# Antibody Fv variants against large ribosomal subunit protein mL53

Target, mL53 from Malacalcyonacea (possibly a single domain): MAAAKGLNLRFISKIKVVFNPFQWETASAREFLRILDTQTVRDSNPKCQIHSEISNKKNDPKIEVQFADKEAMVLDTGNMKVVDILSQFNKKYKEKEQTS

Starting Fv: VH: QVQLQQSGAELVRPGASVTLSCKASGYPFINLDIHWVKQTPVHGLEWIGTIYPFVNKIAYNQKFKGKAILTAGKSSSTAYMELRSLTSEDSAVYYCTGEGYRAIYWGQGTLVTVSA VL: DVVMTQTPLSLPVSLGDQASISCRSSQSYEKLEWFIDRHWYLQKPGQSPNLLIYKNSQLASGVPDRFSGSGSGTDFTLKISRVEAEDLGVYFCSQELGDTVTFGGGTKLEIK

Predicted structure:
């Protein structure tokens, strides 16, 4: 049920998505960025800064996150499906919620 | 308009403790990151520590651990800093700052003078 | 510990001159550099510091566009294209990385 609720940015201050639009290995990062740009997700934290970087370098897809408590998370997304990316975000959400 | 109002000047004796306050208005306190900063002519601006009310976190500069104790009253929208075991080296102007949405606000400063 | 080296310590200028102030961090942060927040402040005599540049290059509210901030890696710079009398005072840089904040030592901008 938590994974089905989608992405919530409440405890996230910054997200950077790095992908190369001409490489298939970056498909999950591009799809994740599309999910981030939906109204429901943006409304979960309007203060969250979302940036995308288009890289010409091969095999450099990643997602960099800074949480509100200043912890950092880096996901190397080349071998991750979108559901795996979302699962990592949901795991962190539950951790931060338990400490609030 | 966002305002950080600091408590008034303190004249204190060595060995005593003092508590400084910083009251926020015009912005939700829980959404402000509150930094405390010491200013002296010799050392310039020195970061003491930060309160993150939204996530109940306090971070300290290692130099000021044991000297400064940061707390917050969320219902009163007030951040506090206790300075312990005062010496003449603690004589300074102390600022609170608040980082909100795309802005950083400074209080007016509190002068602490430690003299015998 | 991170040290911020700010240069020059004193910068005498004539009104209308271009001015440039630099800060250098003692540590390189090649990864996660985008997460480093750098700010510039002006402190006039008898006043608190006031924000000039927010997060590397954004002008604070009410700050004229003759001010600009730039930089990457360990080095960052504040520039004033035409100094005016209201610009005089002491400039400070700051860097926030994670939960740690560091200030530069200050630069006094004064009339020659």
């Amino acid at each position: 049920m938590a994974a089905a609720k989608g992405l919530n940015l409440r405890f996230i201050s910054k997200i950077k998505v790095v992908f190369n639009p001409f490489q298939w290995e970056t498909a999950s990062a591009r799809e994740f960025l599309r999910i981030l740009d939906t109204q429901t997700v943006r409304d979960s934290n309007p203060k969250c800064q979302i940036h995308s970087e288009i890289s010409n370098k091969k095999n450099d897809p990643k997602i960099e996150v800074q949480f509100a408590d200043k912890e950092a998370m880096v996901l190397d997304t080349g071998n991750m499906k979108v559901v795996d990316i979302l699962s990592q975000f949901n795991k962190k959400y539950k951790e931060k919620e338990q400490t609030s | 308009q966002v305002q950080l109002q600091q408590s008034g000047a303190e004249l204190v004796r060595p060995g005593a403790s003092v508590t400084l306050s910083c009251k926020a208005s015009g912005y939700p306190f829980i959404n402000l990151d509150i930094h405390w900063v010491k200013q002296t002519p010799v050392h310039g601006l020195e970061w003491i520590g930060t309160i993150y009310p939204f996530v109940n976190k306090i971070a300290y500069n290692q130099k000021f651990k044991g000297k400064a104790i940061l707390t917050a009253g969320k219902s009163s929208s007030t951040a506090y800093m206790e300075l312990r075991s005062l010496t003449s080296e603690d004589s300074a102007v102390y600022y609170c700052t608040g980082e909100g949405y795309r802005a950083i606000y400074w209080g007016q400063g509190t002068l602490v003078t430690v003299s015998a | 510990d991170v040290v911020m080296t700010q240069t020059p310590l004193s910068l005498p200028v004539s009104l209308g001159d271009q001015a440039s102030i630099s800060c250098r961090s003692s540590q390189s942060y090649e990864k996660l550099e985008w997460f480093i927040d750098r700010h510039w402040y002006l402190q006039k005599p008898g006043q608190s510091p006031n924000l000039l540049i927010y997060k590397n290059s954004q002008l604070a509210s009410g700050v004229p566009d003759r001010f600009s901030g730039s930089g990457s890696g360990t080095d960052f710079t504040l520039k004033i294209s035409r100094v005016e009398a209201e610009d005089l005072g002491v400039y400070f840089c700051s860097q926030e990385l994670g939960d740690t904040v560091t200030f530069g030592g200050g630069t006094k901008l004064e009339i020659k």

The site comprised lysine-rich target strands and adjoining loops. Light-chain CDR-L1 lay against the strands around target Lys14, His51 and Glu64, while CDR-L3 met Lys70. Heavy-chain CDR-H2 covered target Arg10, Phe11 and Ala68 to Lys70, and CDR-H3 reached Lys47. Residues are numbered sequentially along each chain.

All structures and outcomes were computed, and experiments might show different effects on binding. Each mutant was made from, and compared with, the best design so far, called the template.

## 1. Heavy-chain Y101K

Y101K ranked about the same as the starting design, which remained the template. In CDR-H3, Tyr101 had rested against target Lys47, whereas lysine only grazed Pro46 and Lys47. The aromatic contact apparently contributed little.

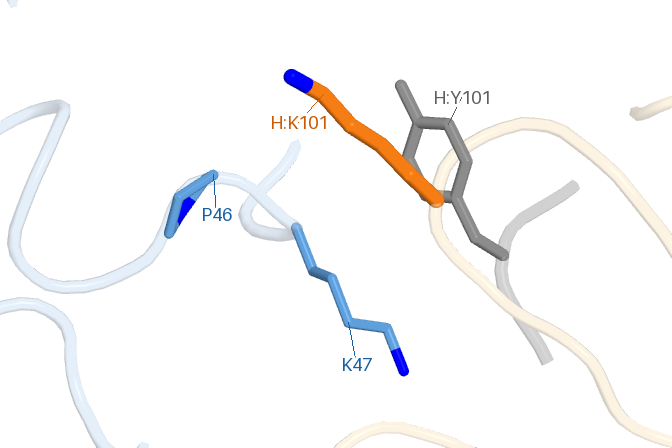
Heavy-chain Y101K, with the old side chain in gray, the new one in orange, and target Pro46 and Lys47 in blue. These views use one predicted model apiece and draw its polar contacts as dashes; the discussion ignores those that don't recur across predictions.

## 2. Heavy-chain V55R

The V55R mutant ranked worse and was dropped. Val55 of CDR-H2 had packed against target Ala68 and Asp69, but with arginine the complex could not be modelled reliably. A long, charged side chain may fit this loop poorly despite the nearby aspartate.

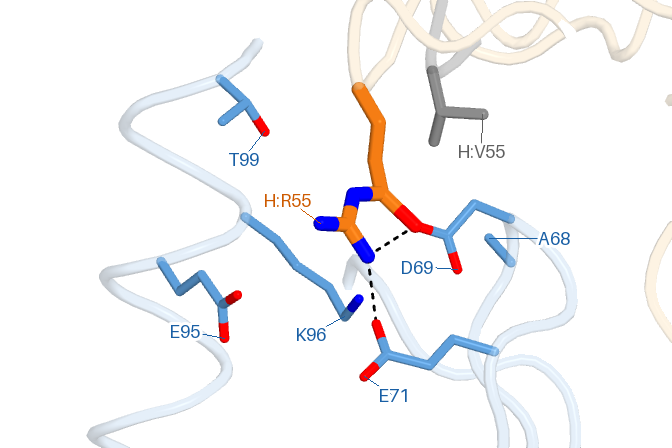
Heavy-chain V55R with target residues including Ala68, Asp69 and Glu71.

## 3. Light-chain W34F

W34F ranked far better and became the template. In CDR-L1, Phe34 kept the tryptophan's contacts with target Lys14, Ile15, Lys16 and His51, added Glu64, and formed a backbone hydrogen bond to Lys14. Neighboring light-chain Phe35 also reached target Val74. The smaller ring probably let the loop settle closer to the strands.

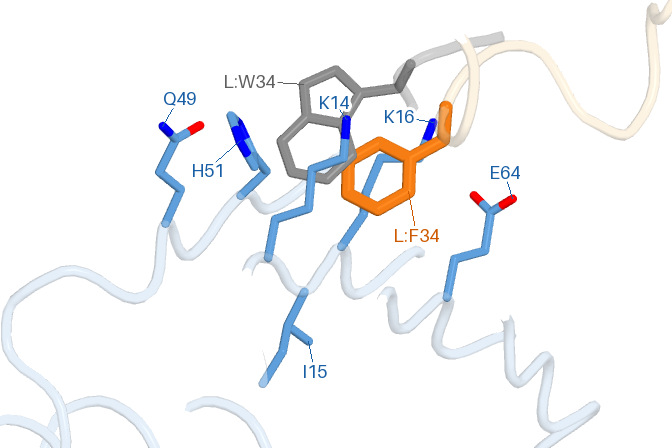
Light-chain W34F with target Lys14, Ile15, Lys16, Gln49, His51 and Glu64.

## 4. Light-chain F34I

With F34I the design ranked far worse, so Phe34 stayed. Isoleucine preserved the backbone hydrogen bond but packed only against target Lys16 and Glu64, and light-chain Phe35 lost target Val74. The hydrogen bond seemed insufficient without a flat ring reaching Ile15 and His51.

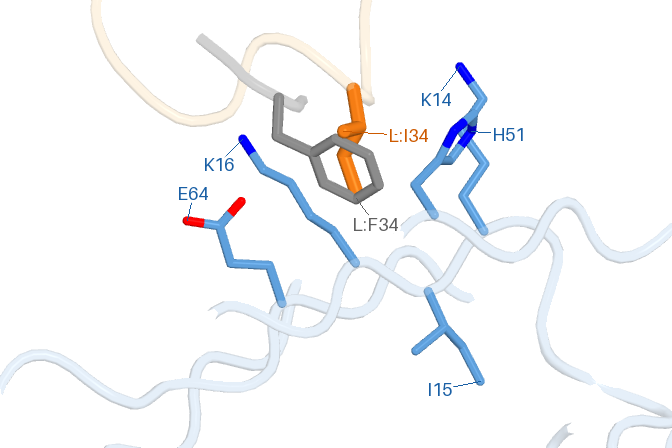
Light-chain F34I with target Lys14, Ile15, Lys16, His51 and Glu64.

## 5. Heavy-chain Y101P

Y101P left the ranking essentially unchanged and was not kept. Proline lay against target Lys47 as tyrosine had, again suggesting that no aromatic ring was needed. A close approach of like charges, light-chain Lys55 and target Lys14, disappeared without evident benefit.

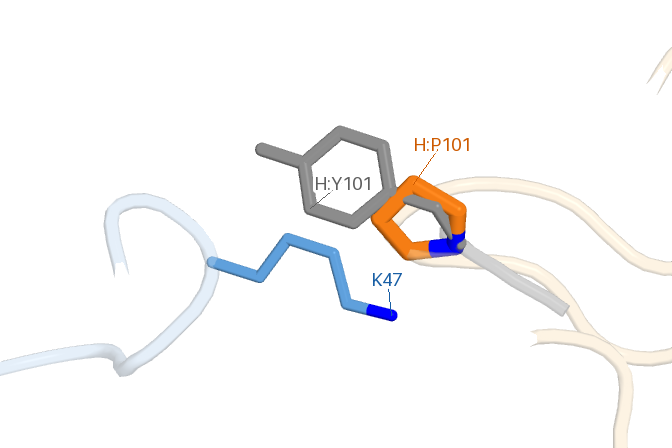
Heavy-chain Y101P beside target Lys47.

## 6. Heavy-chain V55Q

The V55Q replacement ranked far worse and was discarded. Val55 touched target Asp69 in the template, while the glutamine mutant had no dependable placement. Together with the arginine result, this suggested a preference for a compact, nonpolar side chain.

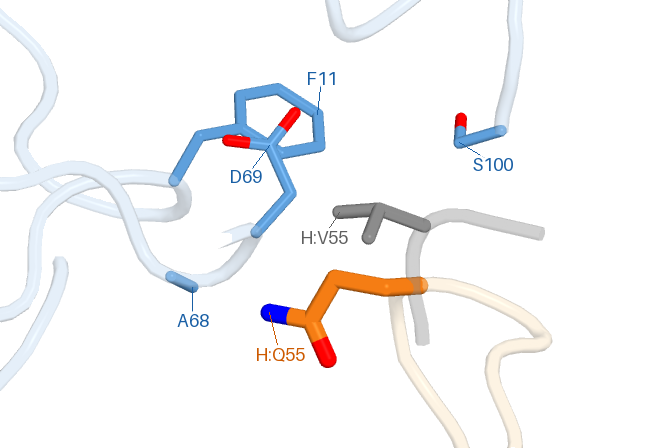
Heavy-chain V55Q with target Phe11, Ala68, Asp69 and Ser100.

## 7. Light-chain G98L

G98L ranked better and was carried forward. Gly98 of CDR-L3 had only brushed target Gln66 and Lys70, and leucine added an equally faint contact with Ala72. Elsewhere, heavy-chain Tyr52, Phe54 and Val55 gained packing against target Asp69, Ala68 and Phe11, respectively. The benefit may therefore have been indirect, through the seating of CDR-H2.

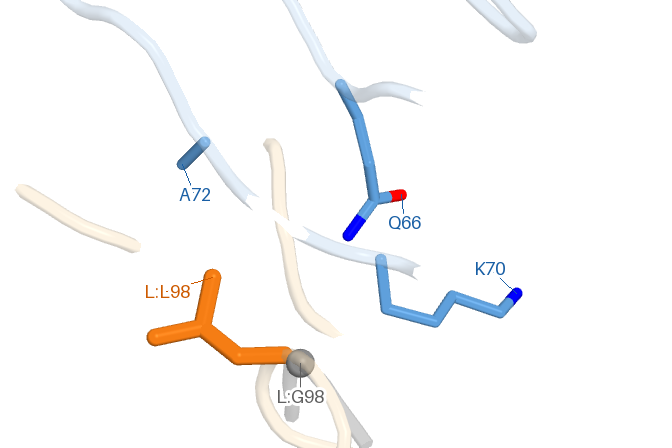
Light-chain G98L with target Gln66, Lys70 and Ala72.

## 8. Heavy-chain Y101R

The Y101R mutant ranked level with the template, and tyrosine was retained. Arginine took over the packing against target Lys47. Its positive charge carried no apparent cost, perhaps because both flexible side chains could turn their tips toward solvent.

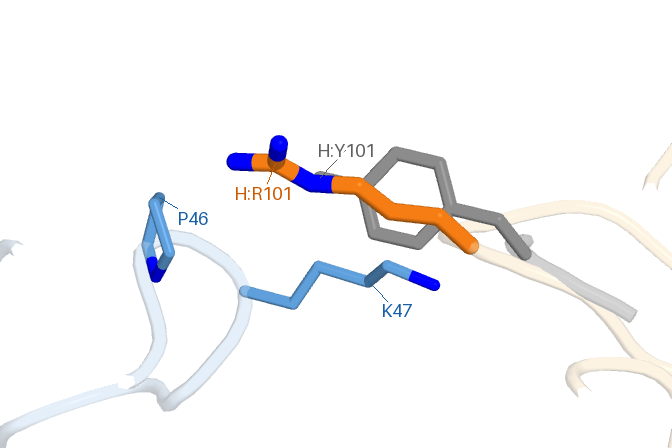
Heavy-chain Y101R beside target Pro46 and Lys47.

## 9. Light-chain F35W

F35W ranked far worse and was rejected. Phe35 of CDR-L1 had lain across target Glu64, Val65, Gln66, Ala72 and Val74, all in strands. The tryptophan mutant gave no trustworthy arrangement of the complex, possibly because the larger ring did not fit this patch.

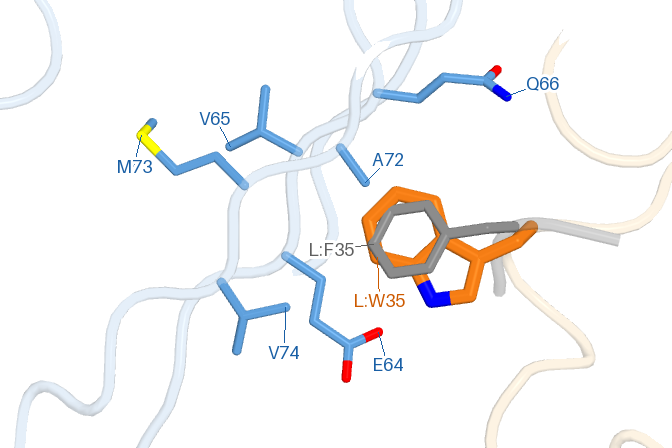
Light-chain F35W with target Glu64 to Gln66 and Ala72 to Val74.

## 10. Heavy-chain Y52I

With Y52I the design ranked better, giving a new template. Like tyrosine, Ile52 in CDR-H2 packed against target Asp69 and Lys70. Heavy-chain Asp33 gained a salt bridge to Lys70, and heavy-chain Val55 regained target Ala68.

In exchange, target Lys70 lost a salt bridge with light-chain Asp37 and packing with light-chain Glu96, and heavy-chain Asn56 lost its hydrogen bond to the backbone of target Thr99. The smaller side chain may have allowed a more favorable pairing of charges around Lys70.

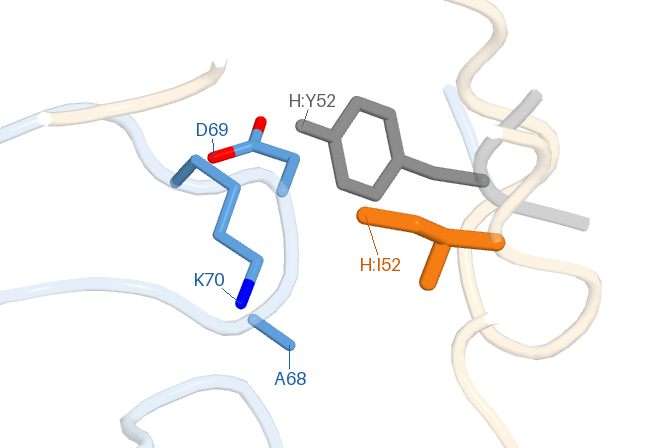
Heavy-chain Y52I with target Ala68, Asp69 and Lys70.

## 11. Heavy-chain N31E

N31E made no appreciable difference to the ranking and was not adopted. Asn31 of CDR-H1 had scarcely reached target Lys47, whereas glutamate formed a salt bridge with it. Such a pair may gain little over the separate interactions of its charges with water.

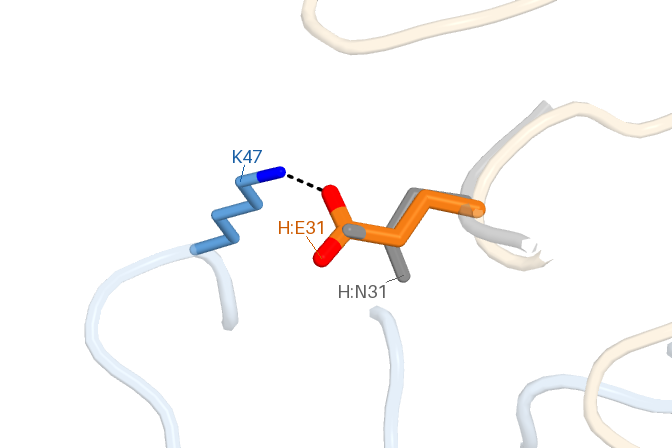
Heavy-chain N31E beside target Lys47.

## 12. Light-chain E96D

The E96D mutant ranked on a par with the template, which was kept. Glu96 of CDR-L3 had formed a salt bridge with target Lys70, while the shorter aspartate made no lasting contact. This bridge seemed dispensable, perhaps because Lys70 had another partner in heavy-chain Asp33.

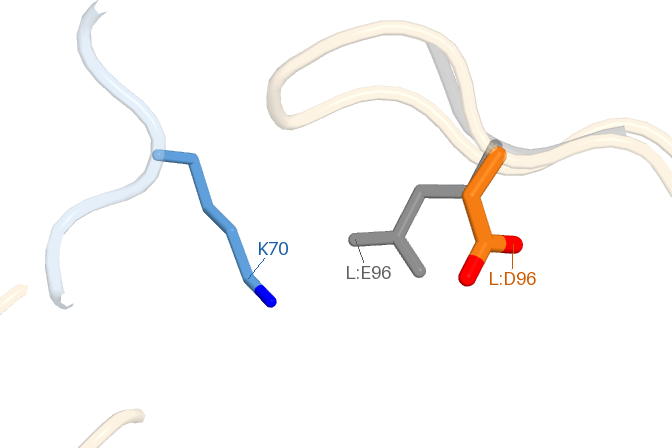
Light-chain E96D beside target Lys70.

## 13. Light-chain F35L

F35L ranked far worse, leaving Phe35 in place. Leucine still packed against target Gln66 and Ala72, but no longer against Glu64, Val65 or Val74. The losses extended further: light-chain Phe34 and Asp99 lost target His51 and Lys70, respectively, and heavy-chain Val55 lost target Phe11. The phenyl ring thus appeared to help position both chains.

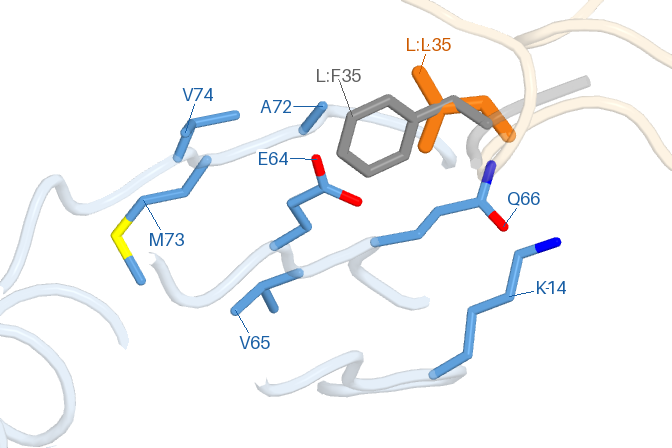
Light-chain F35L with target Lys14, Glu64 to Gln66 and Ala72 to Val74.

## 14. Light-chain F34Q

The F34Q replacement ranked far worse and was set aside. Phe34 had spanned target Lys14 to Lys16, His51 and Glu64, but the glutamine mutant could not be placed with confidence. A flexible polar amide presumably could not substitute for the ring's broad packing surface.

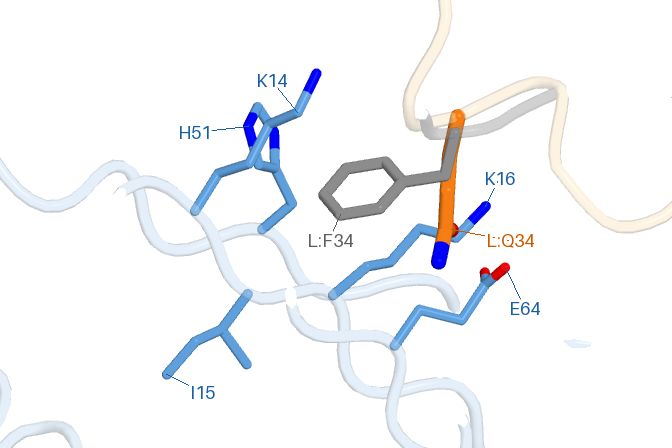
Light-chain F34Q laid onto the template's pose, with target Lys14, Ile15, Lys16, His51 and Glu64.

## 15. Heavy-chain I52D

With I52D the design ranked far worse, and Ile52 was retained. Isoleucine had packed against target Asp69 and Lys70, whereas the mutant's position on the target was uncertain. Aspartate probably removed useful nonpolar surface while bringing a negative charge near Asp69.

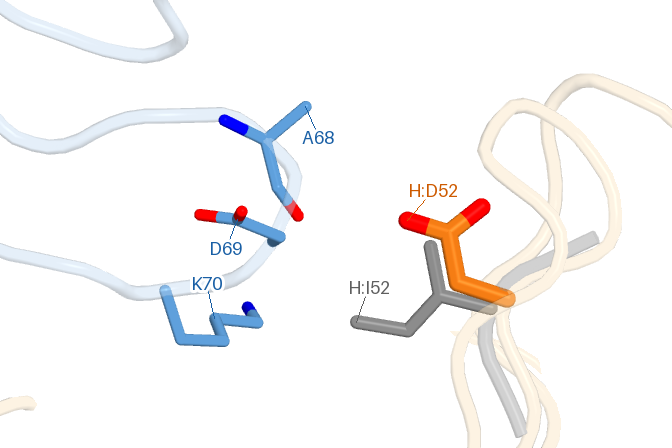
Heavy-chain I52D laid onto the template's pose, with target Ala68, Asp69 and Lys70.

## 16. Light-chain L97F

L97F ranked about even with the template and was not carried forward. Neither leucine nor phenylalanine at this CDR-L3 position made persistent contact with the target, consistent with the neutral result.

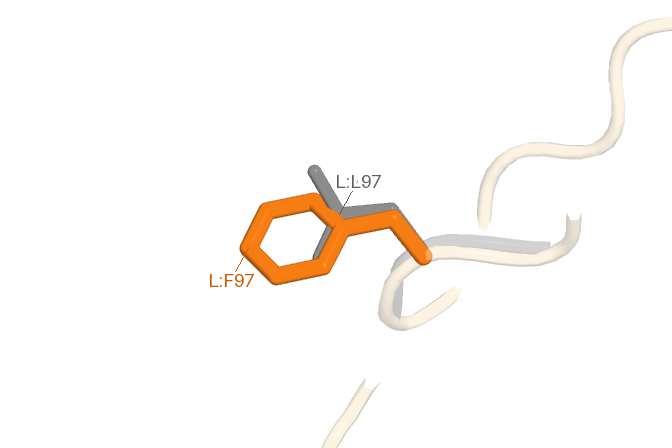
Light-chain L97F, with no target residue close enough to be drawn.

## Final design and preferences of the site

Best design overall: VH: QVQLQQSGAELVRPGASVTLSCKASGYPFINLDIHWVKQTPVHGLEWIGTIIPFVNKIAYNQKFKGKAILTAGKSSSTAYMELRSLTSEDSAVYYCTGEGYRAIYWGQGTLVTVSA VL: DVVMTQTPLSLPVSLGDQASISCRSSQSYEKLEFFIDRHWYLQKPGQSPNLLIYKNSQLASGVPDRFSGSGSGTDFTLKISRVEAEDLGVYFCSQELLDTVTFGGGTKLEIK

This Fv combined heavy-chain Y52I with light-chain W34F/G98L. It ranked far better than the starting design, and its interface was predicted with confidence.

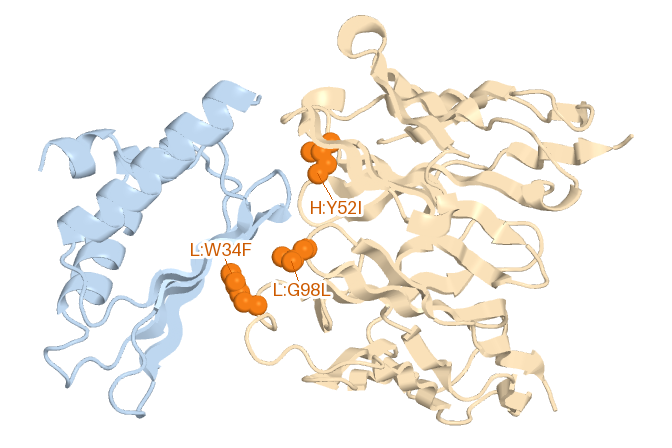
The final complex, with the target in pale blue, the Fv in pale orange, and the side chains of heavy-chain Y52I and light-chain W34F/G98L as orange spheres.

The predictions favored, above all, phenylalanine at light-chain positions 34 and 35, lying across the target strands. Size and shape both seemed to matter: tryptophan and an aliphatic residue ranked far worse at each position, as did glutamine at 34. Leucine was preferred to glycine at light-chain 98, although it made little direct contact.

Against target Ala68 to Lys70, the predictions favored compact, nonpolar side chains, namely heavy-chain Ile52 and Val55. Acidic binder residues paired with target Lys14 and Lys70, but removing the salt bridge at light-chain 96, or adding one to target Lys47 from heavy-chain 31, changed little. Heavy-chain 101 and light-chain 97 also tolerated the replacements tried.

For predicted binding, the favored design therefore kept the two phenyl rings in CDR-L1 and the nonpolar contacts in CDR-H2, while avoiding aspartate at heavy-chain 52 and long polar or charged side chains at heavy-chain 55.